Mutational analysis of a nanobody designed against a DNA ligase D 3'-phosphoesterase domain-containing protein

The target is a DNA ligase D 3'-phosphoesterase domain-containing protein.

Target sequence: MDGEDDGLRDYHGKRDFGRTGEPAGPGAPGEGGAPGGDGPPRFVVQIHDASTLHFDFRLQVADVLKSWSVPKGPSADPRDKRLAVPTEDHPLEYEEFEGVIPAGEYGGGTVIVWDHGTYEPLSHDRRGRPVDFAESLAHGHARFRLHGAKLRGEYALTRFRGGPDGDAGADAAWLLVKTAGGGRGHGTPDPRRARSARTGRTLARVAAEHGEE

Starting nanobody, numbered sequentially along the chain: QVQLVESGGGSVQAGGSLRLSCAASGNIRNIDAMGWFRQAPGKEREGVAALAVLIGIAYYADSVKGRFTVSLDNAKNTVYLQMNSLKPEDTALYYCAAKYGYTDSDRLKPDKYDYWGQGTQVTVSA

The two are predicted to dock like this:
């Protein structure tokens, strides 16, 4: 086992932290900081105006944010089944990232924190005992309850294509679905009008502020 | 404790259709998959179709693809198996089953299912 954080190797390898404002997290050259993580696990939903406008859904699992691209965004409507494509793990500090990633860099474009909060793992075995959440994700099916500013209630992530083998990441596809709680919700809001749960800013406002710098 | 009750079995000539129903009751909130299995005389129980309940995606054995369709009525907690273009080889006792802990490798494996119905007979004559 090498001394580097293998969970963030892809994240670090794709980025030039001297050229972006993105947090480096543990194991990056020159910057590092281990977050204290004693509280309930956290989630974040970011809107990213990149080559395509999309949402990112991230769940804290141990010391990283497990991440999925969700092109149409999470939906509070239980009838919606939203494609979720796994992406590289992110450092915990990325939960609070809002800003502009410069053109030419990996993921170039504007990011806002649309929602964030805590979550409760809900997966159980047939005997009613809780199942480790990382194991639930590894087996392709995890249930959880979100406590966000926008998203509340029970959700599930279920892998329907690809497997746990070494090639699964390129072909893997999951669905993100609201399963219970809070009555019938509406679908996903228009991402261009949506406001950050952290700062109240829209994508356009964040981009405009960056140009003023 | 989950109870599963199948219905809709019967006799039909080859080329005909039948629709099986499986009503689920009891502590069903955490059921992640429901499936149909069959057992012909002298053979082992085999998977026919399965449904990932939360996402509504169905999986089929190769021998029934294109002929059978599984679906779910959430309001009635009932899963259906629509069987079209029936063949004598489809003759079997058909079981409904349910499981906790859906995984993508266990879809049609009978030994991975936790709850079982009593079965309903399907007989297809030449």
């Amino acid at each position: 086992m090498d001394g580097e954080d293998d969970g963030l190797r892809d994240y670090h390898g794709k980025r030039d932290f001297g050229r972006t404002g993105e947090p480096a997290g543990p194991g990056a050259p020159g910057e590092g900081g281990a977050p204290g993580g004693d509280g309930p696990p956290r989630f974040v939903v970011q809107i990213h105006d990149a080559s395509t406008l999309h949402f990112d859904f991230r769940l804290q699992v141990a010391d990283v944010l497990k991440s999925w691209s969700v092109p149409k965004g999470p939906s509070a409507d239980p009838r919606d089944k939203r494609l979720a494509v796994p992406t590289e793990d992110h450092p915990l500090e990325y939960e609070e990232f809002e800003g502009v990633i410069p053109a030419g860099e990996y993921g170039g474009g504007t990011v806002i924190v649309w929602d964030h909060g805590t979550y409760e793992p809900l997966s159980h075995d047939r005997r009613g005992r809780p199942v480790d959440f990382a194991e639930s994700l590894a087996h392709g099916h995890a249930r959880f309850r979100l406590h966000g500013a926008k998203l509340r209630g029970e959700y599930a992530l279920t892998r329907f294509r690809g497997g746990p083998d070494g090639d699964a990441g390129a072909d893997a596809a999951w669905l993100l679905v609201k399963t219970a709680g809070g009555g019938r919700g509406h679908g996903t809001p228009d991402p261009r009008r949506a406001r950050s749960a952290r700062t109240g800013r829209t994508l356009a406002r964040v981009a405009a502020e960056h140009g003023e710098e | 404790q989950v109870q599963l009750v199948e219905s809709g079995g019967g006799s039909v000539q080859a080329g005909g259709s039948l629709r099986l129903s499986c009503a689920a009751s009891g502590n069903i909130r955490n059921i992640d998959a429901m499936g149909w299995f069959r057992q012909a005389p002298g053979k082992e129980r085999e998977g026919v179709a399965a449904l990932a309940v939360l996402i509504g995606i169905a999986y089929y054995a190769d021998s029934v693809k294109g002929r059978f369709t599984v679906s779910l009525d959430n309001a009635k907690n009932t899963v259906y198996l629509q069987m079209n273009s029936l063949k004598p080889e489809d003759t079997a006792l058909y079981y409904c089953a349910a499981k906790y802990g859906y995984t993508d490798s266990d879809r049609l494996k009978p030994d991975k299912y936790d709850y079982w119905g009593q079965g309903t007979q399907v007989t297809v004559s030449a």

All structures and binding effects described here are computed predictions that await experimental testing.

Variant 1 carries Lys99Asn, which makes the predicted interaction with the target weaker than that of the starting design. Lys99, in the binder's CDR3, has no persistent contact with the target, and the Asn99 variant cannot be placed on the target with confidence. The contacts therefore do not explain the loss. The starting design remains the current lead.

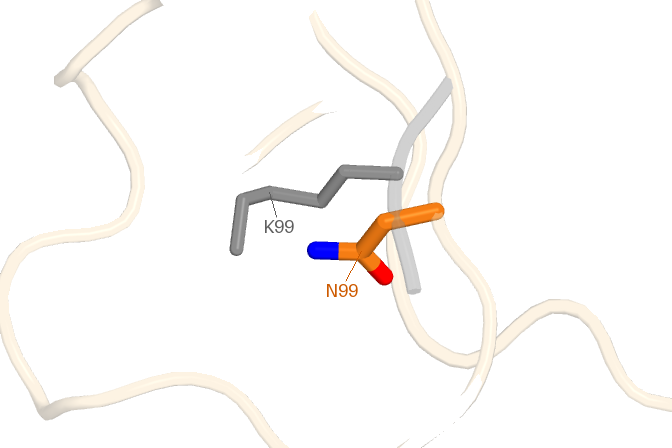
Close-up of Lys99Asn, with the old side chain in gray and the new one in orange; target residues, blue where shown, are too distant to appear here. Each close-up shows one of several predicted models, with close polar atoms joined by dashes; some don't hold up in repeat predictions, and the text doesn't count them.

Variant 2, carrying Ala33Leu, shows a gain in predicted affinity over the current lead. Neither side chain at this CDR1 position makes a stable target contact, but two contacts appear in CDR3: binder Tyr102 rests against target His141, and binder Ser105 against target Asp165. The larger leucine may act indirectly, filling space within the nanobody and helping to position CDR3. Ala33Leu is carried forward.

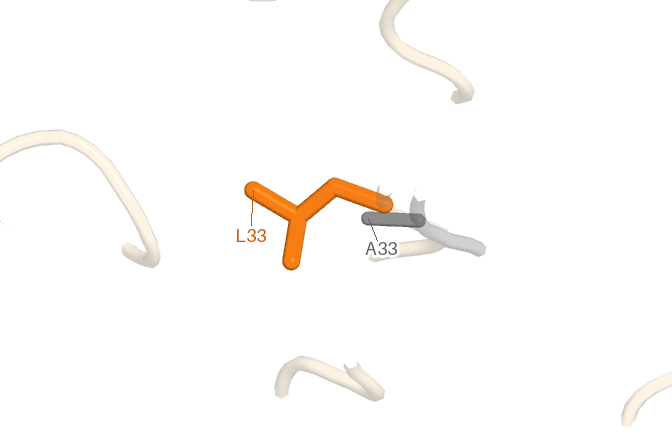
Close-up of Ala33Leu, with no target residue near enough to be drawn.

For variant 3, Ile55Val, modelled binding deteriorates relative to the current lead. In CDR2, Ile55 lies against target Thr158 and Leu175. Valine keeps the first contact but exchanges Leu175 for target Val177, while binder Ile57 takes up Leu175. Binder Tyr59 also loses its hydrogen bond to the backbone of target Phe160. Valine, one carbon smaller, probably fills this largely nonpolar patch less well. Ile55 is retained.

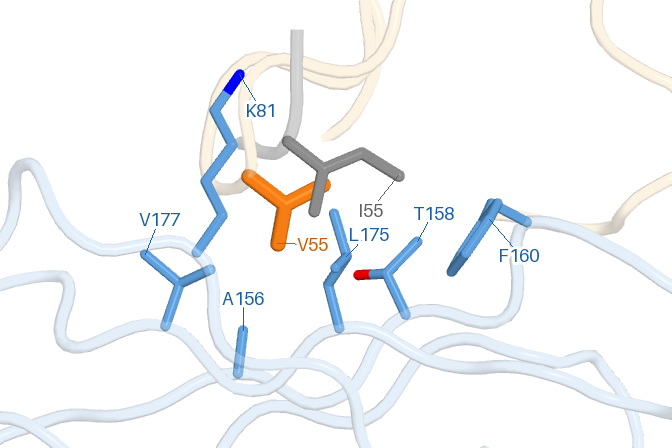
Close-up of Ile55Val with target Thr158, Phe160, Leu175 and Val177 among the residues drawn.

In variant 4, Arg107Leu weakens the predicted interaction relative to the current lead. Arg107 in CDR3 only grazes target Arg159 and Phe160, and leucine makes no lasting contact. The hydrogen bond from binder Tyr59 to target Phe160 disappears, as does the contact of binder Ser105 with target Asp165. Arginine may thus contribute through its charge or by supporting the loop's shape, and it is kept.

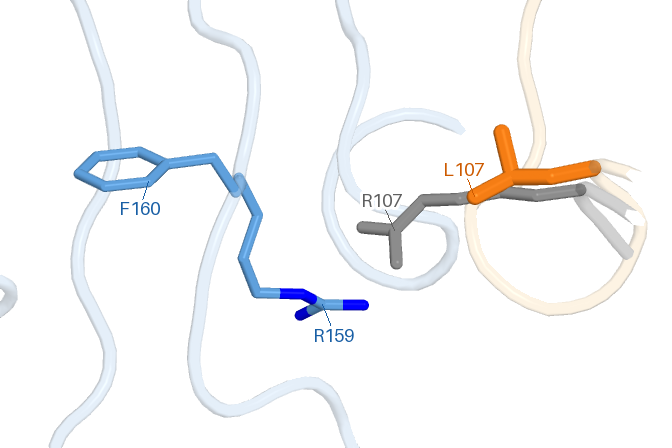
Close-up of Arg107Leu with target Arg159 and Phe160.

Variant 5, carrying Asp32Gln + Thr103Asp + Asp114Ser, shows a large loss of predicted affinity. In the current lead, binder Asp32 in CDR1 touches and hydrogen-bonds to target His141 and forms a salt bridge with target Arg143. In CDR3, Thr103 hydrogen-bonds to target His139, and Asp114 forms a salt bridge with target Arg126. No reliable complex is obtained for the variant. Removing two acidic partners of target arginines is a plausible cause, although the three mutations cannot be judged separately. None is adopted.

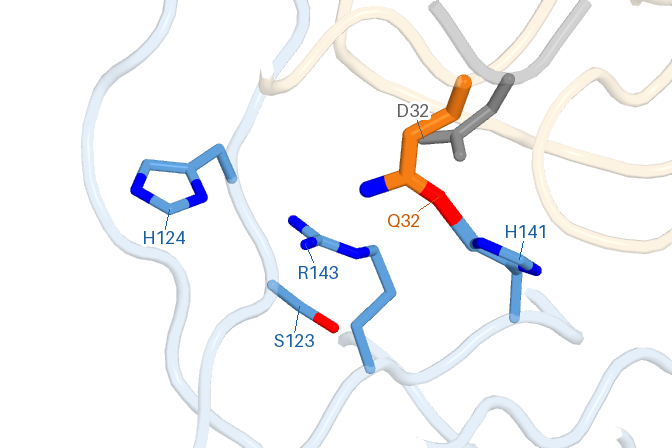
Close-up of Asp32Gln with target Ser123, His124, His141 and Arg143.

For variant 6, Asn30Lys + Leu54Ile + Lys99Asn, computed binding improves on the current lead. In CDR2, Leu54 contacts only target Thr179, whereas Ile54 also reaches target Ala156 and Val177, suggesting a better fit to these strands. Asn99 gains a contact with target Arg126 that lysine lacks. In CDR1, Asn30 brushes target Arg143, and Lys30 lightly touches both that residue and target His124. The salt bridge between binder Arg29 and target Glu154 is lost.

No single mutation can be credited. Lys99Asn is unfavorable alone in the starting design, so either its effect depends on the surrounding sequence, which now also includes Leu33, or the other mutations outweigh it. All three are carried forward.

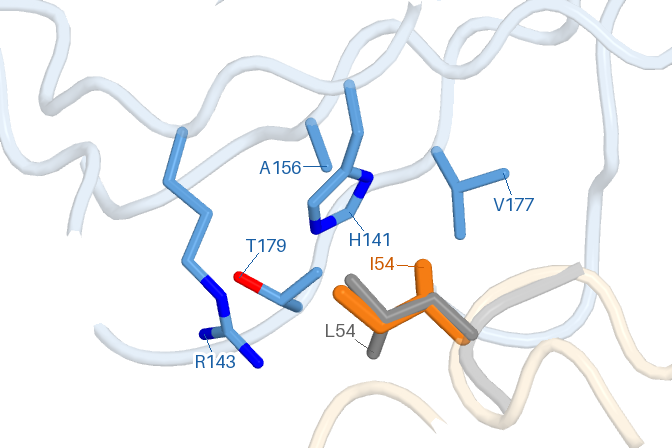
Close-up of Leu54Ile with target His141, Arg143, Ala156, Val177 and Thr179.

In variant 7, Thr103Val makes the modelled interaction weaker than that of the current lead. Thr103 sits against target His139, whereas valine, similar in shape but without a hydroxyl, holds no steady contact. Binder Asp104 loses its backbone hydrogen bond with the same histidine, and binder Arg107 loses a bond that it makes to the backbone of target Arg159 in the current lead. New contacts from binder Tyr102 and Asp111 do not compensate. A polar group seems to help hold this part of CDR3 beside the histidine, and the mutation is dropped.

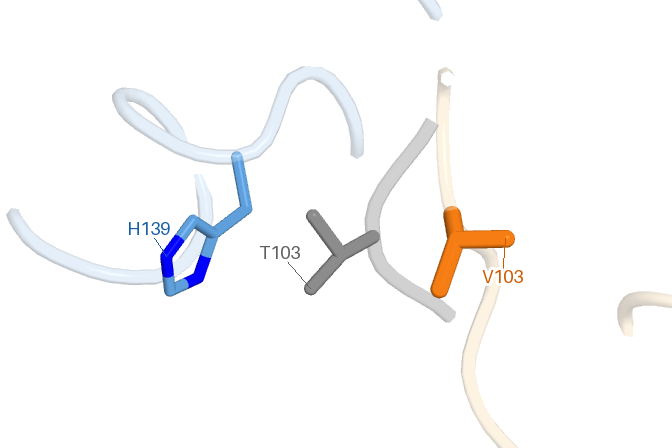
Close-up of Thr103Val with target His139.

Variant 8, carrying Ser105Asp, shows a large drop in predicted affinity compared with the current lead. Ser105 in CDR3 now rests on target Pro164. Aspartate instead lies against target Asp165, bringing two negative charges together, and their repulsion is the likely cause. The bond from binder Arg107 to target Arg159 is also lost. Ser105 is retained.

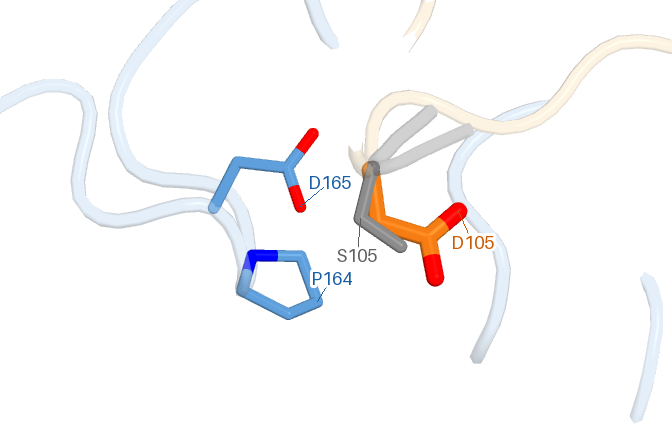
Close-up of Ser105Asp with target Pro164 and Asp165.

For variant 9, Asn99Asp + Thr103Asn + Arg107Leu, predicted binding deteriorates sharply. In the current lead, these three CDR3 residues engage target Arg126, His139 and the Arg159 backbone, respectively. The variant has no trustworthy bound arrangement, so its contacts cannot be compared. Arg107Leu is already unfavorable alone in variant 4 and may contribute, but the share of each mutation is unresolved. The current lead is unchanged.

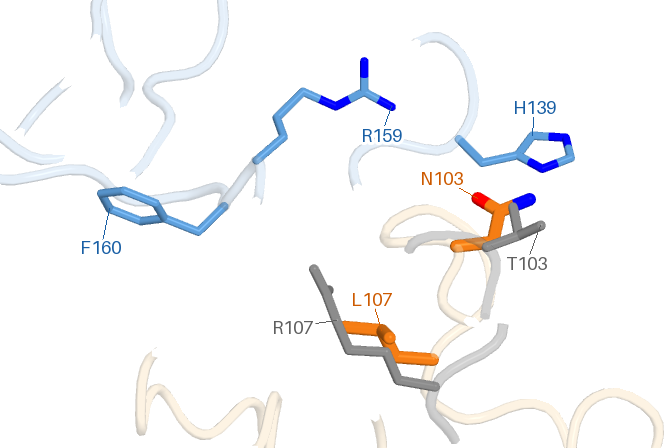
Close-up of Thr103Asn and Arg107Leu with target His139, Arg159 and Phe160.

In variant 10, Lys30Tyr + Ile54Val + Tyr59Leu weakens the computed interaction relative to the current lead. Tyr30 makes fuller contact with target His124 and Arg143 than lysine does. Val54 keeps target Val177 and Thr179 but trades target Ala156 for His141, and Leu59 in CDR2 loses the tyrosine's light contact with target Phe160. Binder Arg29 regains its salt bridge with target Glu154 while approaching the like-charged target Arg145, and binder Thr103 and Arg107 lose their contacts. These costs may outweigh the added packing, but no one mutation can be blamed. The set is discarded.

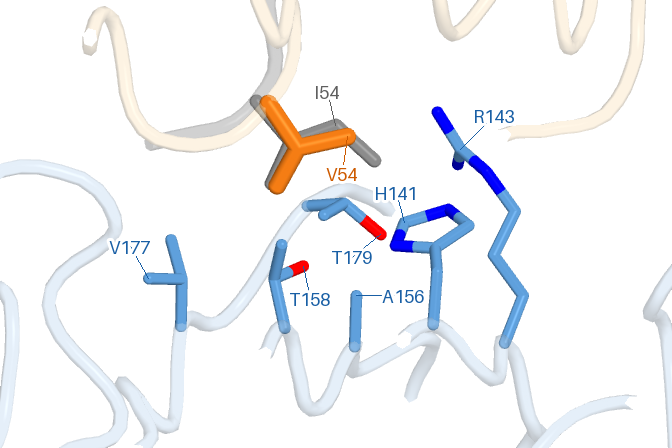
Close-up of Ile54Val with target His141, Ala156, Val177 and Thr179 among the residues drawn.

Variant 11, carrying Arg107Asp, shows a large loss of expected affinity against the current lead. Arg107 donates a hydrogen bond to the backbone of target Arg159, a role a carboxylate cannot fill, and the variant cannot be positioned reliably. Since neutral leucine is unfavorable here and aspartate strongly so, this position appears to prefer a positive charge. Arg107 stays.

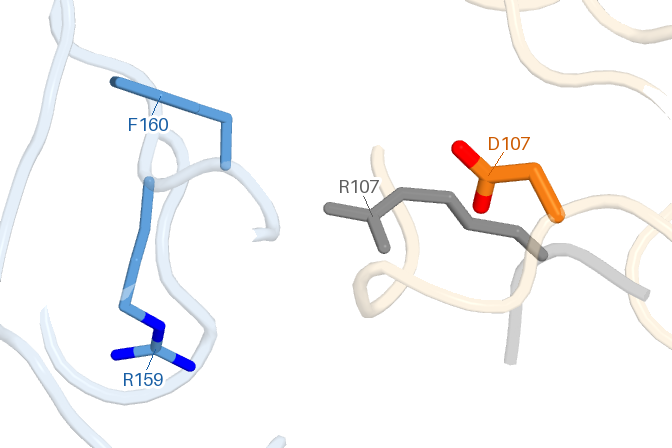
Close-up of Arg107Asp with target Arg159 and Phe160.

For variant 12, Tyr100Lys, modelled binding deteriorates greatly relative to the current lead. Tyr100 in CDR3 lies across target loop residues Arg126, Arg127 and Gly128 and shares a backbone hydrogen bond with the first of them. Lysine keeps this bond and adds a backbone bond to target His124, but no longer packs against target Arg126. The bond from binder Arg107 is lost too. A broad aromatic ring probably suits this pair of arginines far better than another positive charge, and Tyr100 is kept.

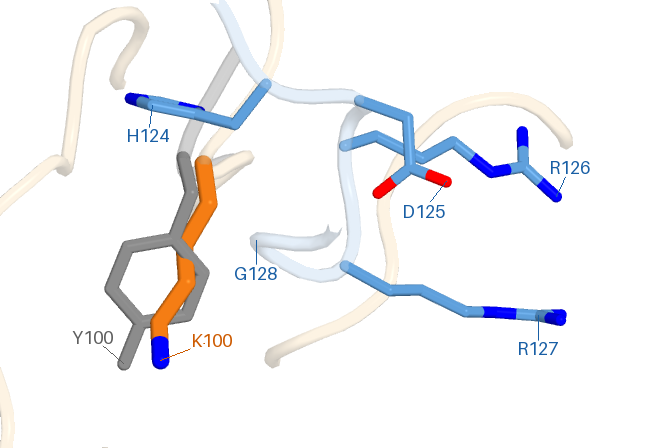
Close-up of Tyr100Lys with target His124, Asp125, Arg126, Arg127 and Gly128.

In variant 13, Gly101Asp makes the predicted interaction much weaker than that of the current lead. Gly101 in CDR3 forms a backbone-to-backbone hydrogen bond with target Asp125. Aspartate presses against target His124, Asp125 and Arg126, but that bond is gone. Glycine probably allows a close approach of the two backbones, which an added side chain would hinder, particularly an acidic one beside a target aspartate. Gly101 is retained.

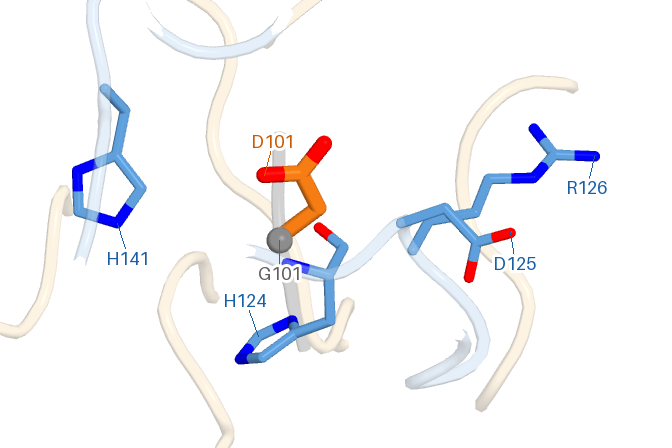
Close-up of Gly101Asp with target His124, Asp125, Arg126 and His141.

Variant 14, carrying Asn99Glu, shows a large loss of computed affinity compared with the current lead. Glutamate preserves the asparagine's contact with target Arg126 and adds a salt bridge to it, so the local contacts do not explain the result. Elsewhere, binder Arg29 and Tyr102 gain contacts, while binder Ile54 loses target Ala156 and binder Arg107 loses its hydrogen bond. Accommodating a negative charge here may cost more than the salt bridge returns. Asn99 stays.

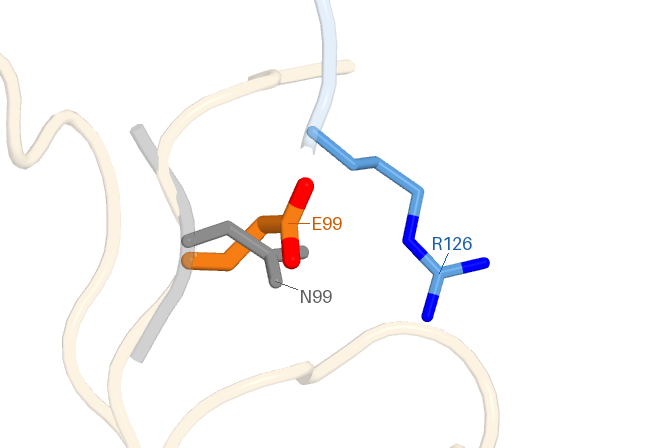
Close-up of Asn99Glu with target Arg126.

For variant 15, Thr103Asn, predicted binding improves over the current lead. Asparagine keeps the threonine's contact with target His139 and adds a hydrogen bond to it. Together with the valine result, this suggests that the histidine favors a polar partner, with the amide better placed than the hydroxyl. The gain comes although binder Ile54 loses target Ala156 and binder Arg107 loses its bond to target Arg159, so neither loss alone is likely to explain the earlier declines. It also suggests that variant 9 suffers from its other mutations or from the combination. Thr103Asn is carried forward.

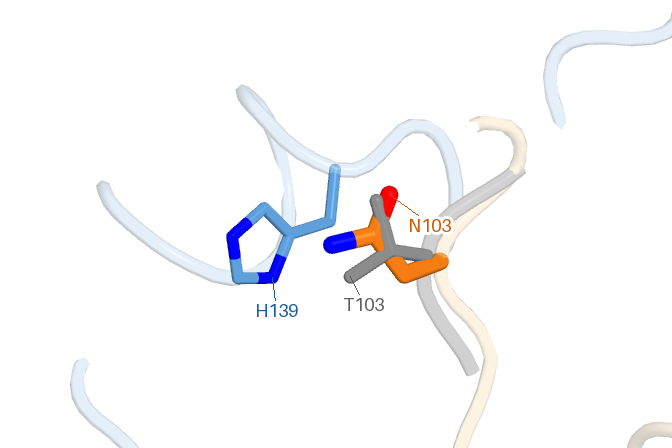
Close-up of Thr103Asn with target His139.

In variant 16, Lys112Gly leaves the modelled interaction about as strong as that of the current lead. Lys112 in CDR3 hydrogen-bonds to target Arg126 through its backbone, whereas glycine only skims that residue. Binder Arg107 meanwhile regains its bond to target Arg159. The lysine side chain appears to contribute little, or the changes offset each other. With no clear gain, Lys112 is retained.

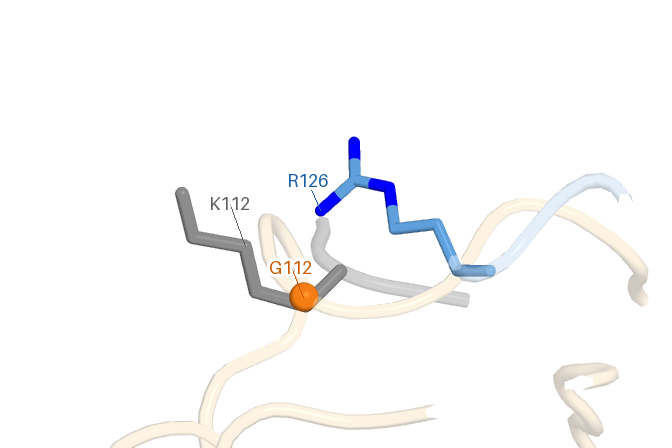
Close-up of Lys112Gly with target Arg126.

The best design overall is variant 15, which carries Asn30Lys + Ala33Leu + Leu54Ile + Lys99Asn + Thr103Asn. It is predicted to bind far better than the starting nanobody, and its interface is modelled with confidence.

Final sequence: QVQLVESGGGSVQAGGSLRLSCAASGNIRKIDLMGWFRQAPGKEREGVAALAVIIGIAYYADSVKGRFTVSLDNAKNTVYLQMNSLKPEDTALYYCAANYGYNDSDRLKPDKYDYWGQGTQVTVSA

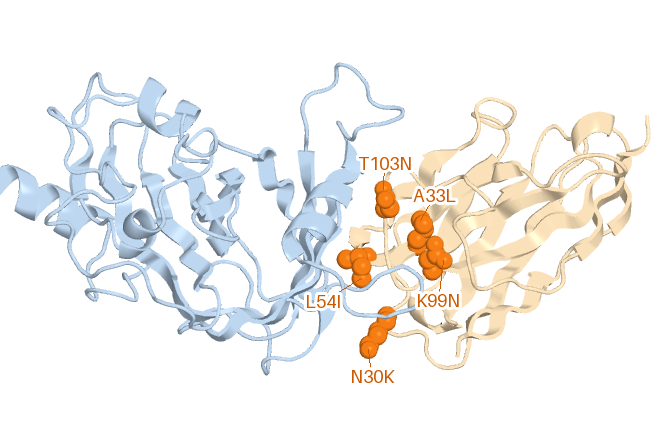
The whole final complex, with the target in pale blue, the binder in pale orange and the side chains that differ from the start as orange spheres.

The predictions favor a binder whose CDR3 follows the target loop from Asp125 to Gly128 closely, with an aromatic residue at binder position 100, glycine at 101 and backbone hydrogen bonds from both. In the best design, acidic binder residues meet the target's arginines: Asp32 pairs with target Arg143, Asp104 with target Arg159, and Asp114 with target Arg126 and Arg127, although none is tested alone. Target His139 is best served by a neutral hydrogen-bonding residue at binder position 103, preferably asparagine. The target strands bearing Thr158, Phe160, Leu175, Val177 and Thr179 are covered by binder isoleucines at 54, 55 and 57, flanked by Tyr59 and Tyr102. Leucine at binder position 33 and arginine at 107 are favored despite little direct contact, while position 112 tolerates glycine.

The predictions disfavor shortening binder Ile55, placing valine at 103 or lysine at 100, and introducing acidic residues at 99, 101, 105 or 107. Although this site is rich in arginines, the favored binder keeps its existing salt bridges and avoids further negative charge at these CDR3 positions, including those beside target Asp125 and Asp165.